The target is a DUF6318 domain-containing protein from Cellulosimicrobium.

Target sequence: MERDDAEGAAAAAEYFLELYPYVMATGDTADWEAMSHSQCDTCSDFLEQARTISLRDDVFSGGTVAATVDEPGRYVRDEATGLQPLDLTFEQEPISIVDRDGAEVFSTSMESDTRRVEMGTLDGEWIVVTIGEIPS

Starting antibody Fv, with heavy (HC) and light (LC) chains each numbered sequentially: VH: DVQLQESGPSLVKPSQTLSLTCSVTGDSITSDAWSWIRKFPGNRLEYMGYVFNDLAIFYNPSLKSRISITRDTSKNQYYLDLNSVTTEDTATYYCANYPLEYWGQGTLVTVSA VL: DIVLTQSPATLSVTPGNSVSLSCRASQSVSNKLHWYQQKSHESPRLLIKAATTLESGIPSRFSGSGSGTDFTLSINSVETEDFGMYFCQQSSSTPFTFGGGTKLEIK

Predicted structure:
Amino acid sequence: MERDDAEGAAAAAEYFLELYPYVMATGDTADWEAMSHSQCDTCSDFLEQARTISLRDDVFSGGTVAATVDEPGRYVRDEATGLQPLDLTFEQEPISIVDRDGAEVFSTSMESDTRRVEMGTLDGEWIVVTIGEIPS
Amino acid sequence: DVQLQESGPSLVKPSQTLSLTCSVTGDSITSDAWSWIRKFPGNRLEYMGYVFNDLAIFYNPSLKSRISITRDTSKNQYYLDLNSVTTEDTATYYCANYPLEYWGQGTLVTVSA
Amino acid sequence: DIVLTQSPATLSVTPGNSVSLSCRASQSVSNKLHWYQQKSHESPRLLIKAATTLESGIPSRFSGSGSGTDFTLSINSVETEDFGMYFCQQSSSTPFTFGGGTKLEIK
Repeated sequence: MERDDAEGAAAAAEYFLELYPYVMATGDTADWEAMSHSQCDTCSDFLEQARTISLRDDVFSGGTVAATVDEPGRYVRDEATGLQPLDLTFEQEPISIVDRDGAEVFSTSMESDTRRVEMGTLDGEWIVVTIGEIPS
Repeated sequence: DVQLQESGPSLVKPSQTLSLTCSVTGDSITSDAWSWIRKFPGNRLEYMGYVFNDLAIFYNPSLKSRISITRDTSKNQYYLDLNSVTTEDTATYYCANYPLEYWGQGTLVTVSA
Repeated sequence: DIVLTQSPATLSVTPGNSVSLSCRASQSVSNKLHWYQQKSHESPRLLIKAATTLESGIPSRFSGSGSGTDFTLSINSVETEDFGMYFCQQSSSTPFTFGGGTKLEIK
């Protein structure tokens, strides 16, 4: 693993979220599958959602994500689990989903929020183990 | 055809949490956003919020931090939790898809001591 | 919040006559205005989406018009099954909001 520190984990987490609009729009889930721990419920939901949208021929558009972990070096690996916790802030451009008949079935406005991401490693690569609310 | 069915208690005491389940049949809930709406006595409708996934959730500010909407794609269900209820939360509660095309039958929840 | 004002509050009509129901928004909602019917003890039923698009399965005697802030639902030759409540709803801005309703009743 080239970067096995908090900065490497942060870069991987940011990349994972920034893939969101691509995976949702195309149904190309390969990179998300490779970066998702089997116990990551949020990851599994994203994957299933992307596949379902693709199978129904819905059109997903927008949703560009800009994700950032401020000062990754301040986060310390959890000694008990070995996981690297990170607080990730994201901004997401509006999403639009349109069905095959041209009707809009979902849309959002610009979103901004923060999530706690726990990163682990598998075969020398960073993977996402959990995405959840910030503790406390 | 997509069908939605609300389930849960019809009577809740003040200060408790109102918990409702929407069961969806005829299609998967995974790719869609799902809504909760309530109708007060006097025919006033209030949009409560929606869930699309863990990153895209909306709660009406009028409900502040009292509301939680979650889903379980393995059961094809989504849920409403409304905590710290008062008699002003007495209403008929509906689940619906995000654009409000398909509605459940509605369930009357009375909040009373 | 975007306020939707429906008028009239009650509309009495003899079956066979035509009616128009008004919905006015406190700010522009573009075409993101939808119309619902609700009969006693039933769930709301979508009639018109995006101001003018008739929902599948809805009789062609229903039509919608307008954009921006001023919207109309028209029912040509009202039938007895049309009596009940009618609501407009906007999806331009969260929280989505509903009008106070128009009651369509037999004259």

All structures and changes in binding here are computed predictions, not measurements.

## Trial 1

Q: HC Asn53 hydrogen-bonds to target Tyr20 and Gln49, while HC Leu55 rests against target Tyr20, Phe46 and Phe90. Do threonine in place of Asn53 and tryptophan in place of Leu55 hurt binding?

A: Yes, predicted binding falls far below that of the start, which remains the running best. Thr53 touches target Phe46 but lacks the hydrogen bonds, and Trp55 trades target Tyr20 for Arg115. Losing hold of Tyr20 may matter, though either substitution could be responsible.

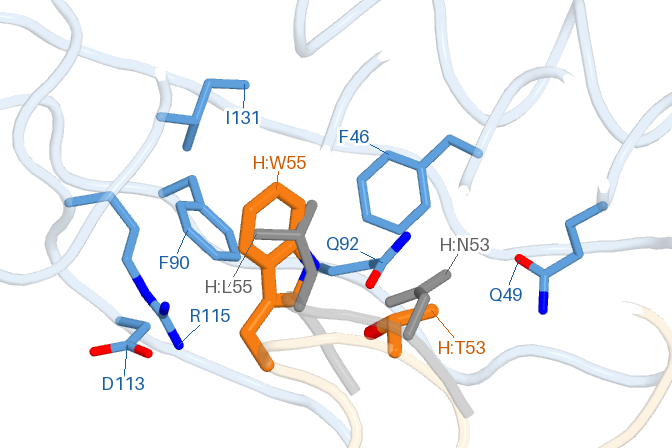
HC Trp55 and Thr53 near target Phe46, Gln49, Phe90 and Arg115, with old side chains gray, new ones orange and target residues blue. Here and below, any dashes link polar atoms that lie close in one sampled model; some don't hold up in repeat predictions, and the text doesn't count them.

## Trial 2

Q: HC Ala56 only grazes target Phe106. Does methionine in its place damage binding?

A: It doesn't; predicted binding is stable, and alanine stays. Met56 reaches target Tyr20, Ile95 and Phe106, but the added nonpolar contact brings no evident benefit.

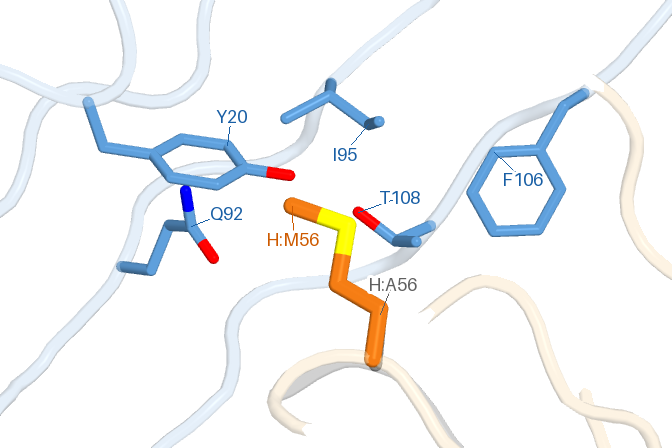
Methionine in place of HC Ala56, with target Tyr20, Ile95 and Phe106.

## Trial 3

Q: HC Asp54, in the CDR-H2 loop, hydrogen-bonds to target Thr42 and, through its backbone, to target Arg115. Does isoleucine in its place favour binding or disfavour it?

A: It favours predicted binding, and this design becomes the running best. Ile54 keeps the backbone bond and lies against target Thr42, Phe46, Ile131 and Gly132, while HC Ile57 and Tyr59 pick up target Glu133. The largely nonpolar patch probably suits a hydrocarbon side chain better than a carboxylate.

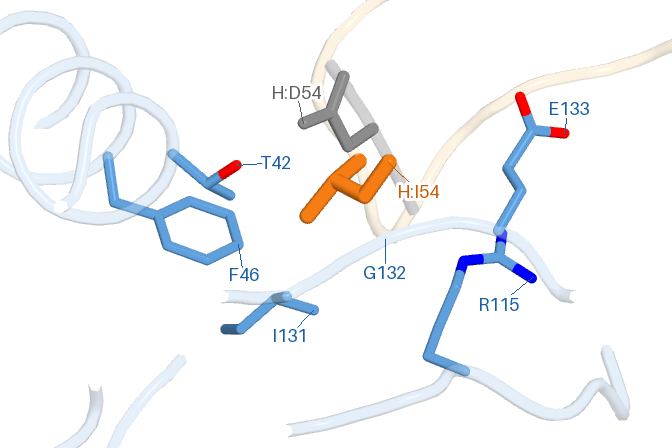
Isoleucine in place of HC Asp54, with target Thr42, Phe46, Ile131 and Gly132.

## Trial 4

Q: HC Ser31 touches target Thr52 and hydrogen-bonds to target Arg56; HC Asn53 bonds to target Tyr20 and Gln49. With lysine in place of Ser31 and aspartate in place of Asn53, is the effect on affinity positive, negative, or null?

A: Null, as modelled, so neither is kept. Asp53, shaped like asparagine, preserves its hydrogen bonds, while Lys31 brings a positive charge near Arg56. Target Gln49 gains a bond to HC Arg71 but loses those to the HC Thr30 and Phe52 backbones. Gains and losses may cancel.

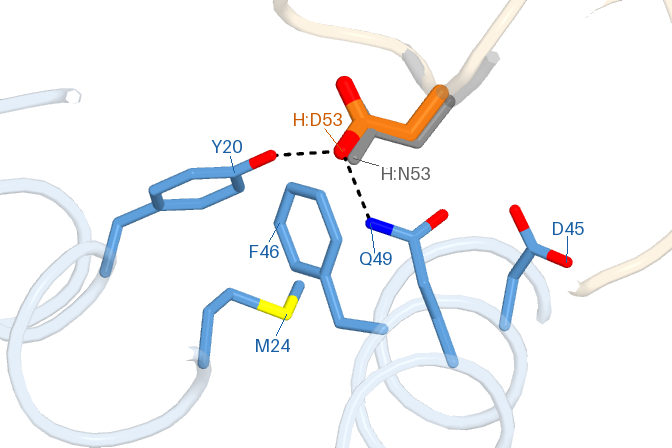
Aspartate in place of HC Asn53, with target Tyr20, Phe46 and Gln49.

## Trial 5

Q: HC Thr30 sits against Glu48 and Gln49 on a target helix. Is binding lower or higher with aspartate in its place?

A: Neither; predicted binding is essentially the same, and threonine stays. Asp30 loses Gln49 and lies beside the similarly charged Glu48, suggesting a tolerant position.

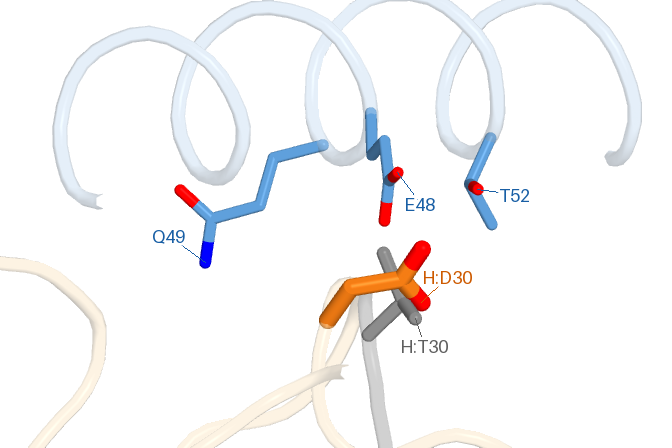
Aspartate in place of HC Thr30, with target Glu48, Gln49 and Thr52.

## Trial 6

Q: HC Asn53 touches target Phe46 while bonding to target Tyr20 and Gln49. Does tyrosine in its place weaken the interaction?

A: Yes, the predicted interaction is far weaker, and asparagine stays. No reliable bound structure emerges, so the new contacts are unknown. The ring may be too large for a site that accommodates asparagine or aspartate.

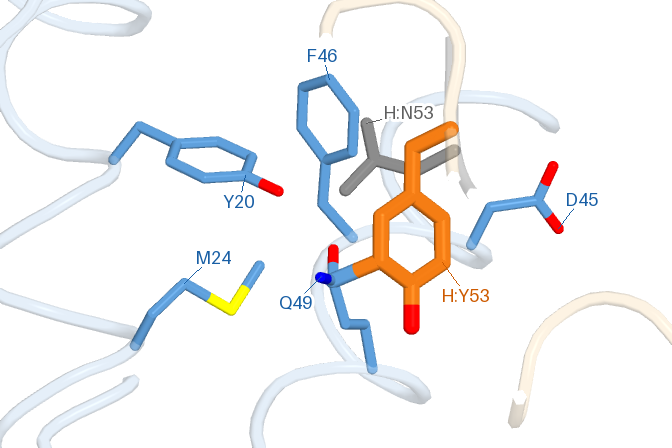
Tyrosine in place of HC Asn53, with target Tyr20, Phe46 and Gln49.

## Trial 7

Q: HC Tyr59 touches and hydrogen-bonds to target Glu133. Does glutamate in its place hurt binding?

A: No, computed binding is essentially unchanged, and the running best stands. Glu59 exchanges the bond for a nearby like charge, and HC Ile57 also loses Glu133. Contact with this target loop residue seems to contribute little.

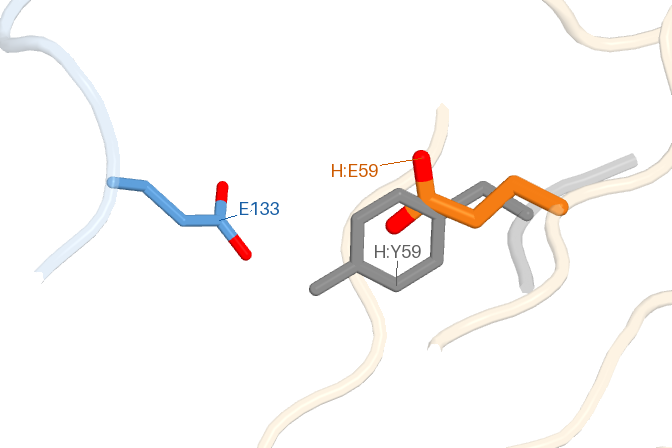
Glutamate in place of HC Tyr59, with target Glu133.

## Trial 8

Q: HC Leu55 nestles among target Leu17, Tyr20, Phe46 and Phe90. Does proline in its place damage binding?

A: It does; predicted binding suffers greatly, and leucine stays. The complex cannot be modelled with confidence. Proline plausibly underfills this hydrophobic pocket and may also distort the binder's loop.

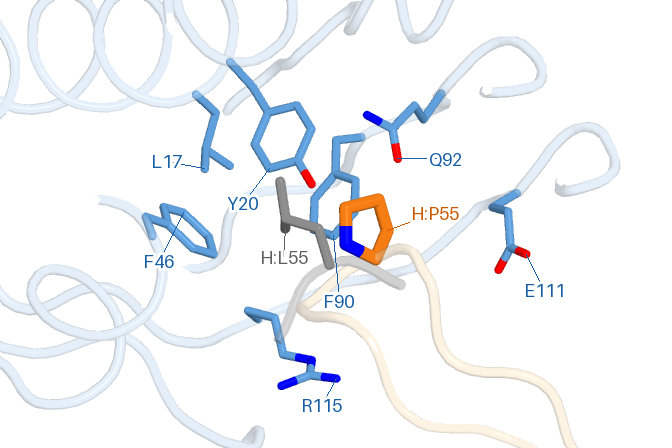
Proline in place of HC Leu55, with target Leu17, Tyr20, Phe46 and Phe90.

## Trial 9

Q: HC Ser31 contacts target Thr52 and Arg56, and HC Leu55 occupies the hydrophobic pocket. Do asparagine in place of Ser31 and tyrosine in place of Leu55 favour binding or disfavour it?

A: They strongly disfavour predicted binding and are dropped. Asn31 bonds to Thr52 but loses Arg56. Tyr55 keeps the pocket contacts, adds target Val65 and Gln92, and bonds to the target Leu17 backbone, while contacts with target Glu133 disappear. A bulkier residue may displace the binder's loop, although neither substitution is tested alone.

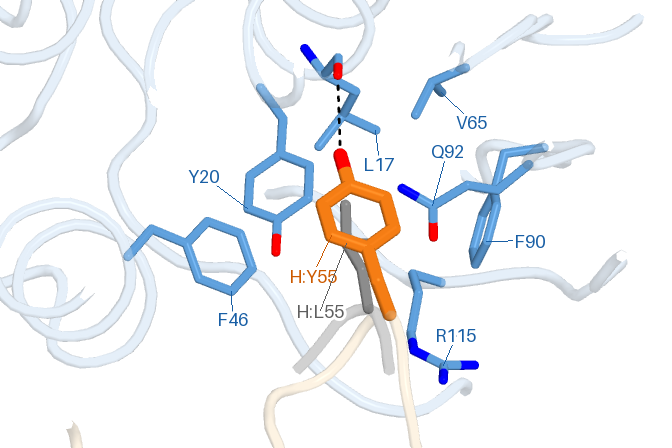
Tyrosine in place of HC Leu55, with target Leu17, Tyr20, Val65 and Gln92.

## Trial 10

Q: HC Ile54 touches target Thr42, Phe46, Ile131 and Gly132. With proline in its place, is the effect on affinity positive, negative, or null?

A: Negative, in the prediction, so isoleucine stays. Pro54 keeps Thr42, Phe46 and the backbone bond to target Arg115, and adds target Asp45. It no longer reaches Ile131 or Gly132, which likely explains the decline.

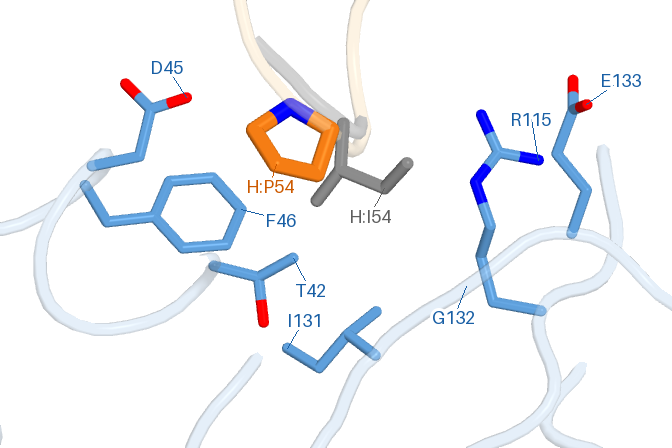
Proline in place of HC Ile54, with target Asp45, Phe46, Ile131 and Gly132.

## Trial 11

Q: HC Asp32, in CDR-H1, forms a salt bridge with target Arg56. Is binding lower or higher with threonine in its place?

A: Predicted binding is higher, making this the running best. Thr32 gives up the bridge and hydrogen-bonds to the target Val105 backbone. HC Thr30, Arg71 and Tyr98 gain bonds to target Thr52, Gln49 and Glu104, respectively, while HC Ser31 loses its bond to Arg56. The rearranged network may outweigh a salt bridge, which often contributes little when exposed to water.

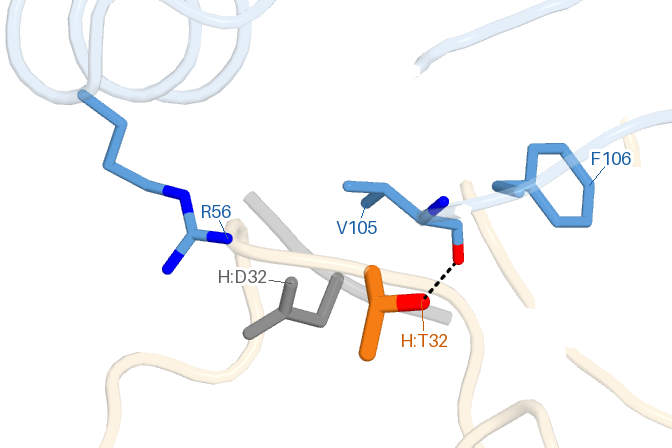
Threonine in place of HC Asp32, with target Arg56, Val105 and Phe106.

## Trial 12

Q: HC Tyr50 leans on target Phe106. Does tryptophan in its place weaken the interaction?

A: No, the modelled interaction is essentially unaffected, and tyrosine stays. Trp50 keeps Phe106 and adds target Thr108. Either aromatic ring appears sufficient.

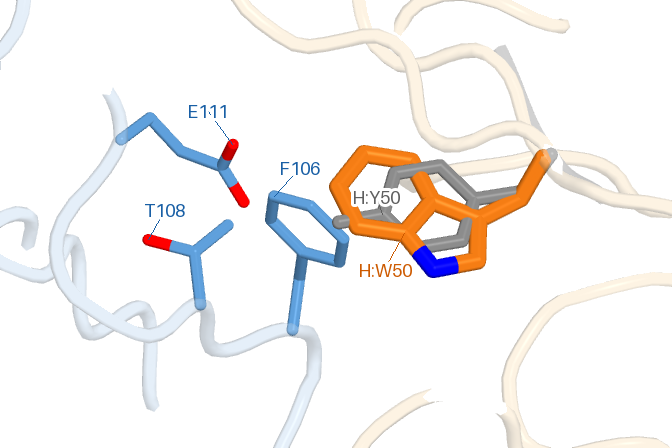
Tryptophan in place of HC Tyr50, with target Phe106 and Thr108.

## Trial 13

Q: HC Ser31 now rests against target Arg56, and HC Leu55 against target Leu17, Tyr20, Phe46 and Phe90. Do isoleucine in place of Ser31 and glycine in place of Leu55 hurt binding?

A: Yes, they hurt predicted binding severely, and neither is kept. The structure is too uncertain to assign contacts. Glycine would presumably leave the pocket empty, though Ile31 may share the blame.

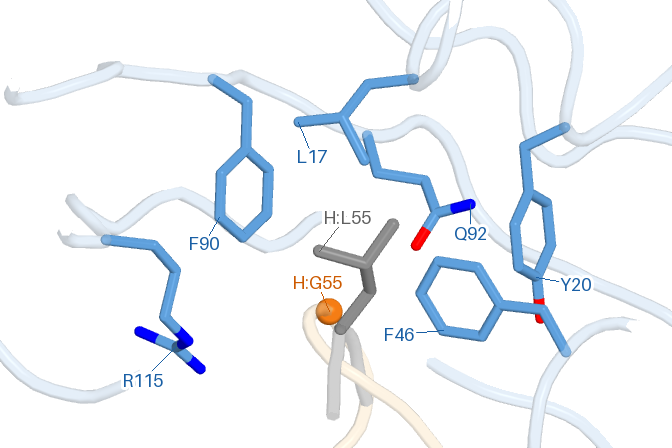
Glycine in place of HC Leu55, with target Leu17, Tyr20, Phe46 and Phe90.

## Trial 14

Q: HC Ile54 still covers target Thr42, Phe46, Ile131 and Gly132. Does glutamate in its place damage binding?

A: It does; computed binding suffers, and isoleucine stays. Glu54 misses Ile131 and Gly132, as aspartate and proline do. That shared gap is the likely cause, perhaps compounded by repulsion from nearby target Asp45.

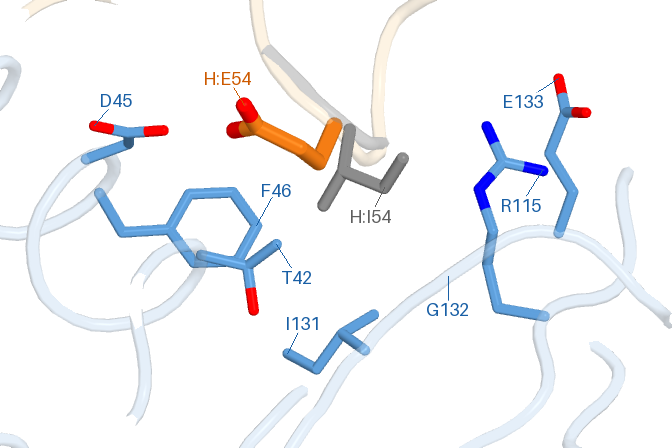
Glutamate in place of HC Ile54, with target Asp45, Phe46, Ile131 and Gly132.

## Trial 15

Q: HC Ala56 just brushes target Phe106, and HC Pro99, in CDR-H3, makes no lasting target contact. Does asparagine in place of each favour binding or disfavour it?

A: The pair favours predicted binding and is kept. Asn56 touches Phe106 and hydrogen-bonds to target Tyr20 and Gln92. Asn99 bonds to the target Glu104 backbone, while HC Tyr98 switches from Glu104 to the target Ser107 backbone. Amides probably help by engaging polar groups that the old side chains cannot, but neither substitution earns the credit alone.

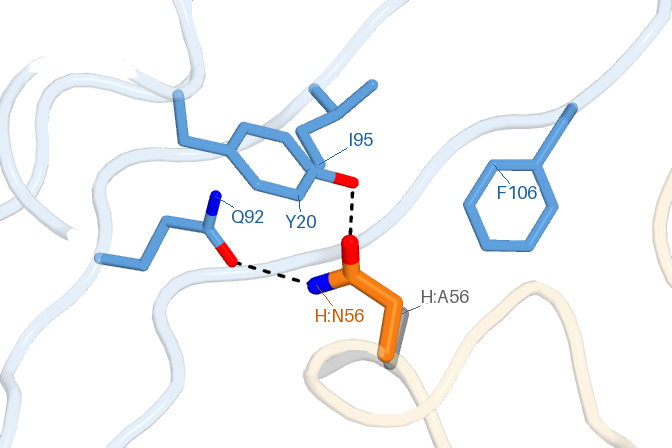
Asparagine in place of HC Ala56, with target Tyr20, Gln92 and Phe106.

## What the target wants

The overall best design comes from Trial 15. It carries HC Thr32, Ile54, Asn56 and Asn99, with LC unchanged, and is predicted to bind far better than the start.

Final sequence: VH: DVQLQESGPSLVKPSQTLSLTCSVTGDSITSTAWSWIRKFPGNRLEYMGYVFNILNIFYNPSLKSRISITRDTSKNQYYLDLNSVTTEDTATYYCANYNLEYWGQGTLVTVSA VL: DIVLTQSPATLSVTPGNSVSLSCRASQSVSNKLHWYQQKSHESPRLLIKAATTLESGIPSRFSGSGSGTDFTLSINSVETEDFGMYFCQQSSSTPFTFGGGTKLEIK

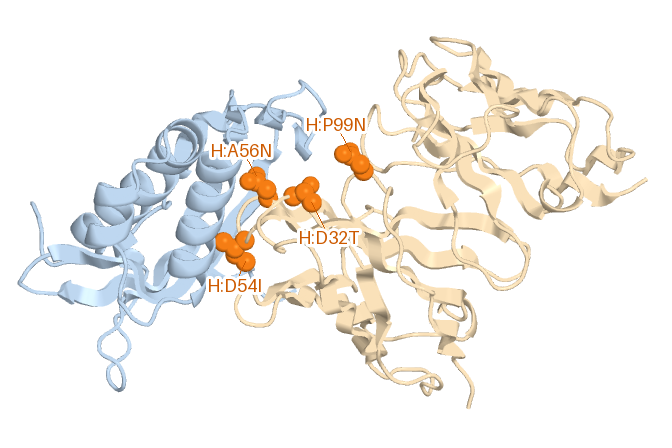
The final complex, with the target pale blue, the binder pale orange and side chains that differ from the start as orange spheres.

The predictions favour an interface centred on CDR-H2. They prefer leucine at HC 55, among target Leu17, Tyr20, Phe46 and Phe90, and a nonpolar side chain at HC 54 that reaches target Ile131 and Gly132. HC 53 suits a compact polar residue able to bond to target Tyr20 and Gln49. Neutral hydrogen-bonding residues are favoured at HC 32 and, as a pair, at HC 56 and 99. Aromatics at HC 50, 52 and 98 meet target Phe106, though only position 50 is tested.

The predictions argue against proline or acidic residues at HC 54, tyrosine at HC 53, and replacing HC Leu55: every design lacking that leucine fares far worse, although only proline is tested alone. Extra contacts by themselves do not ensure better predicted binding.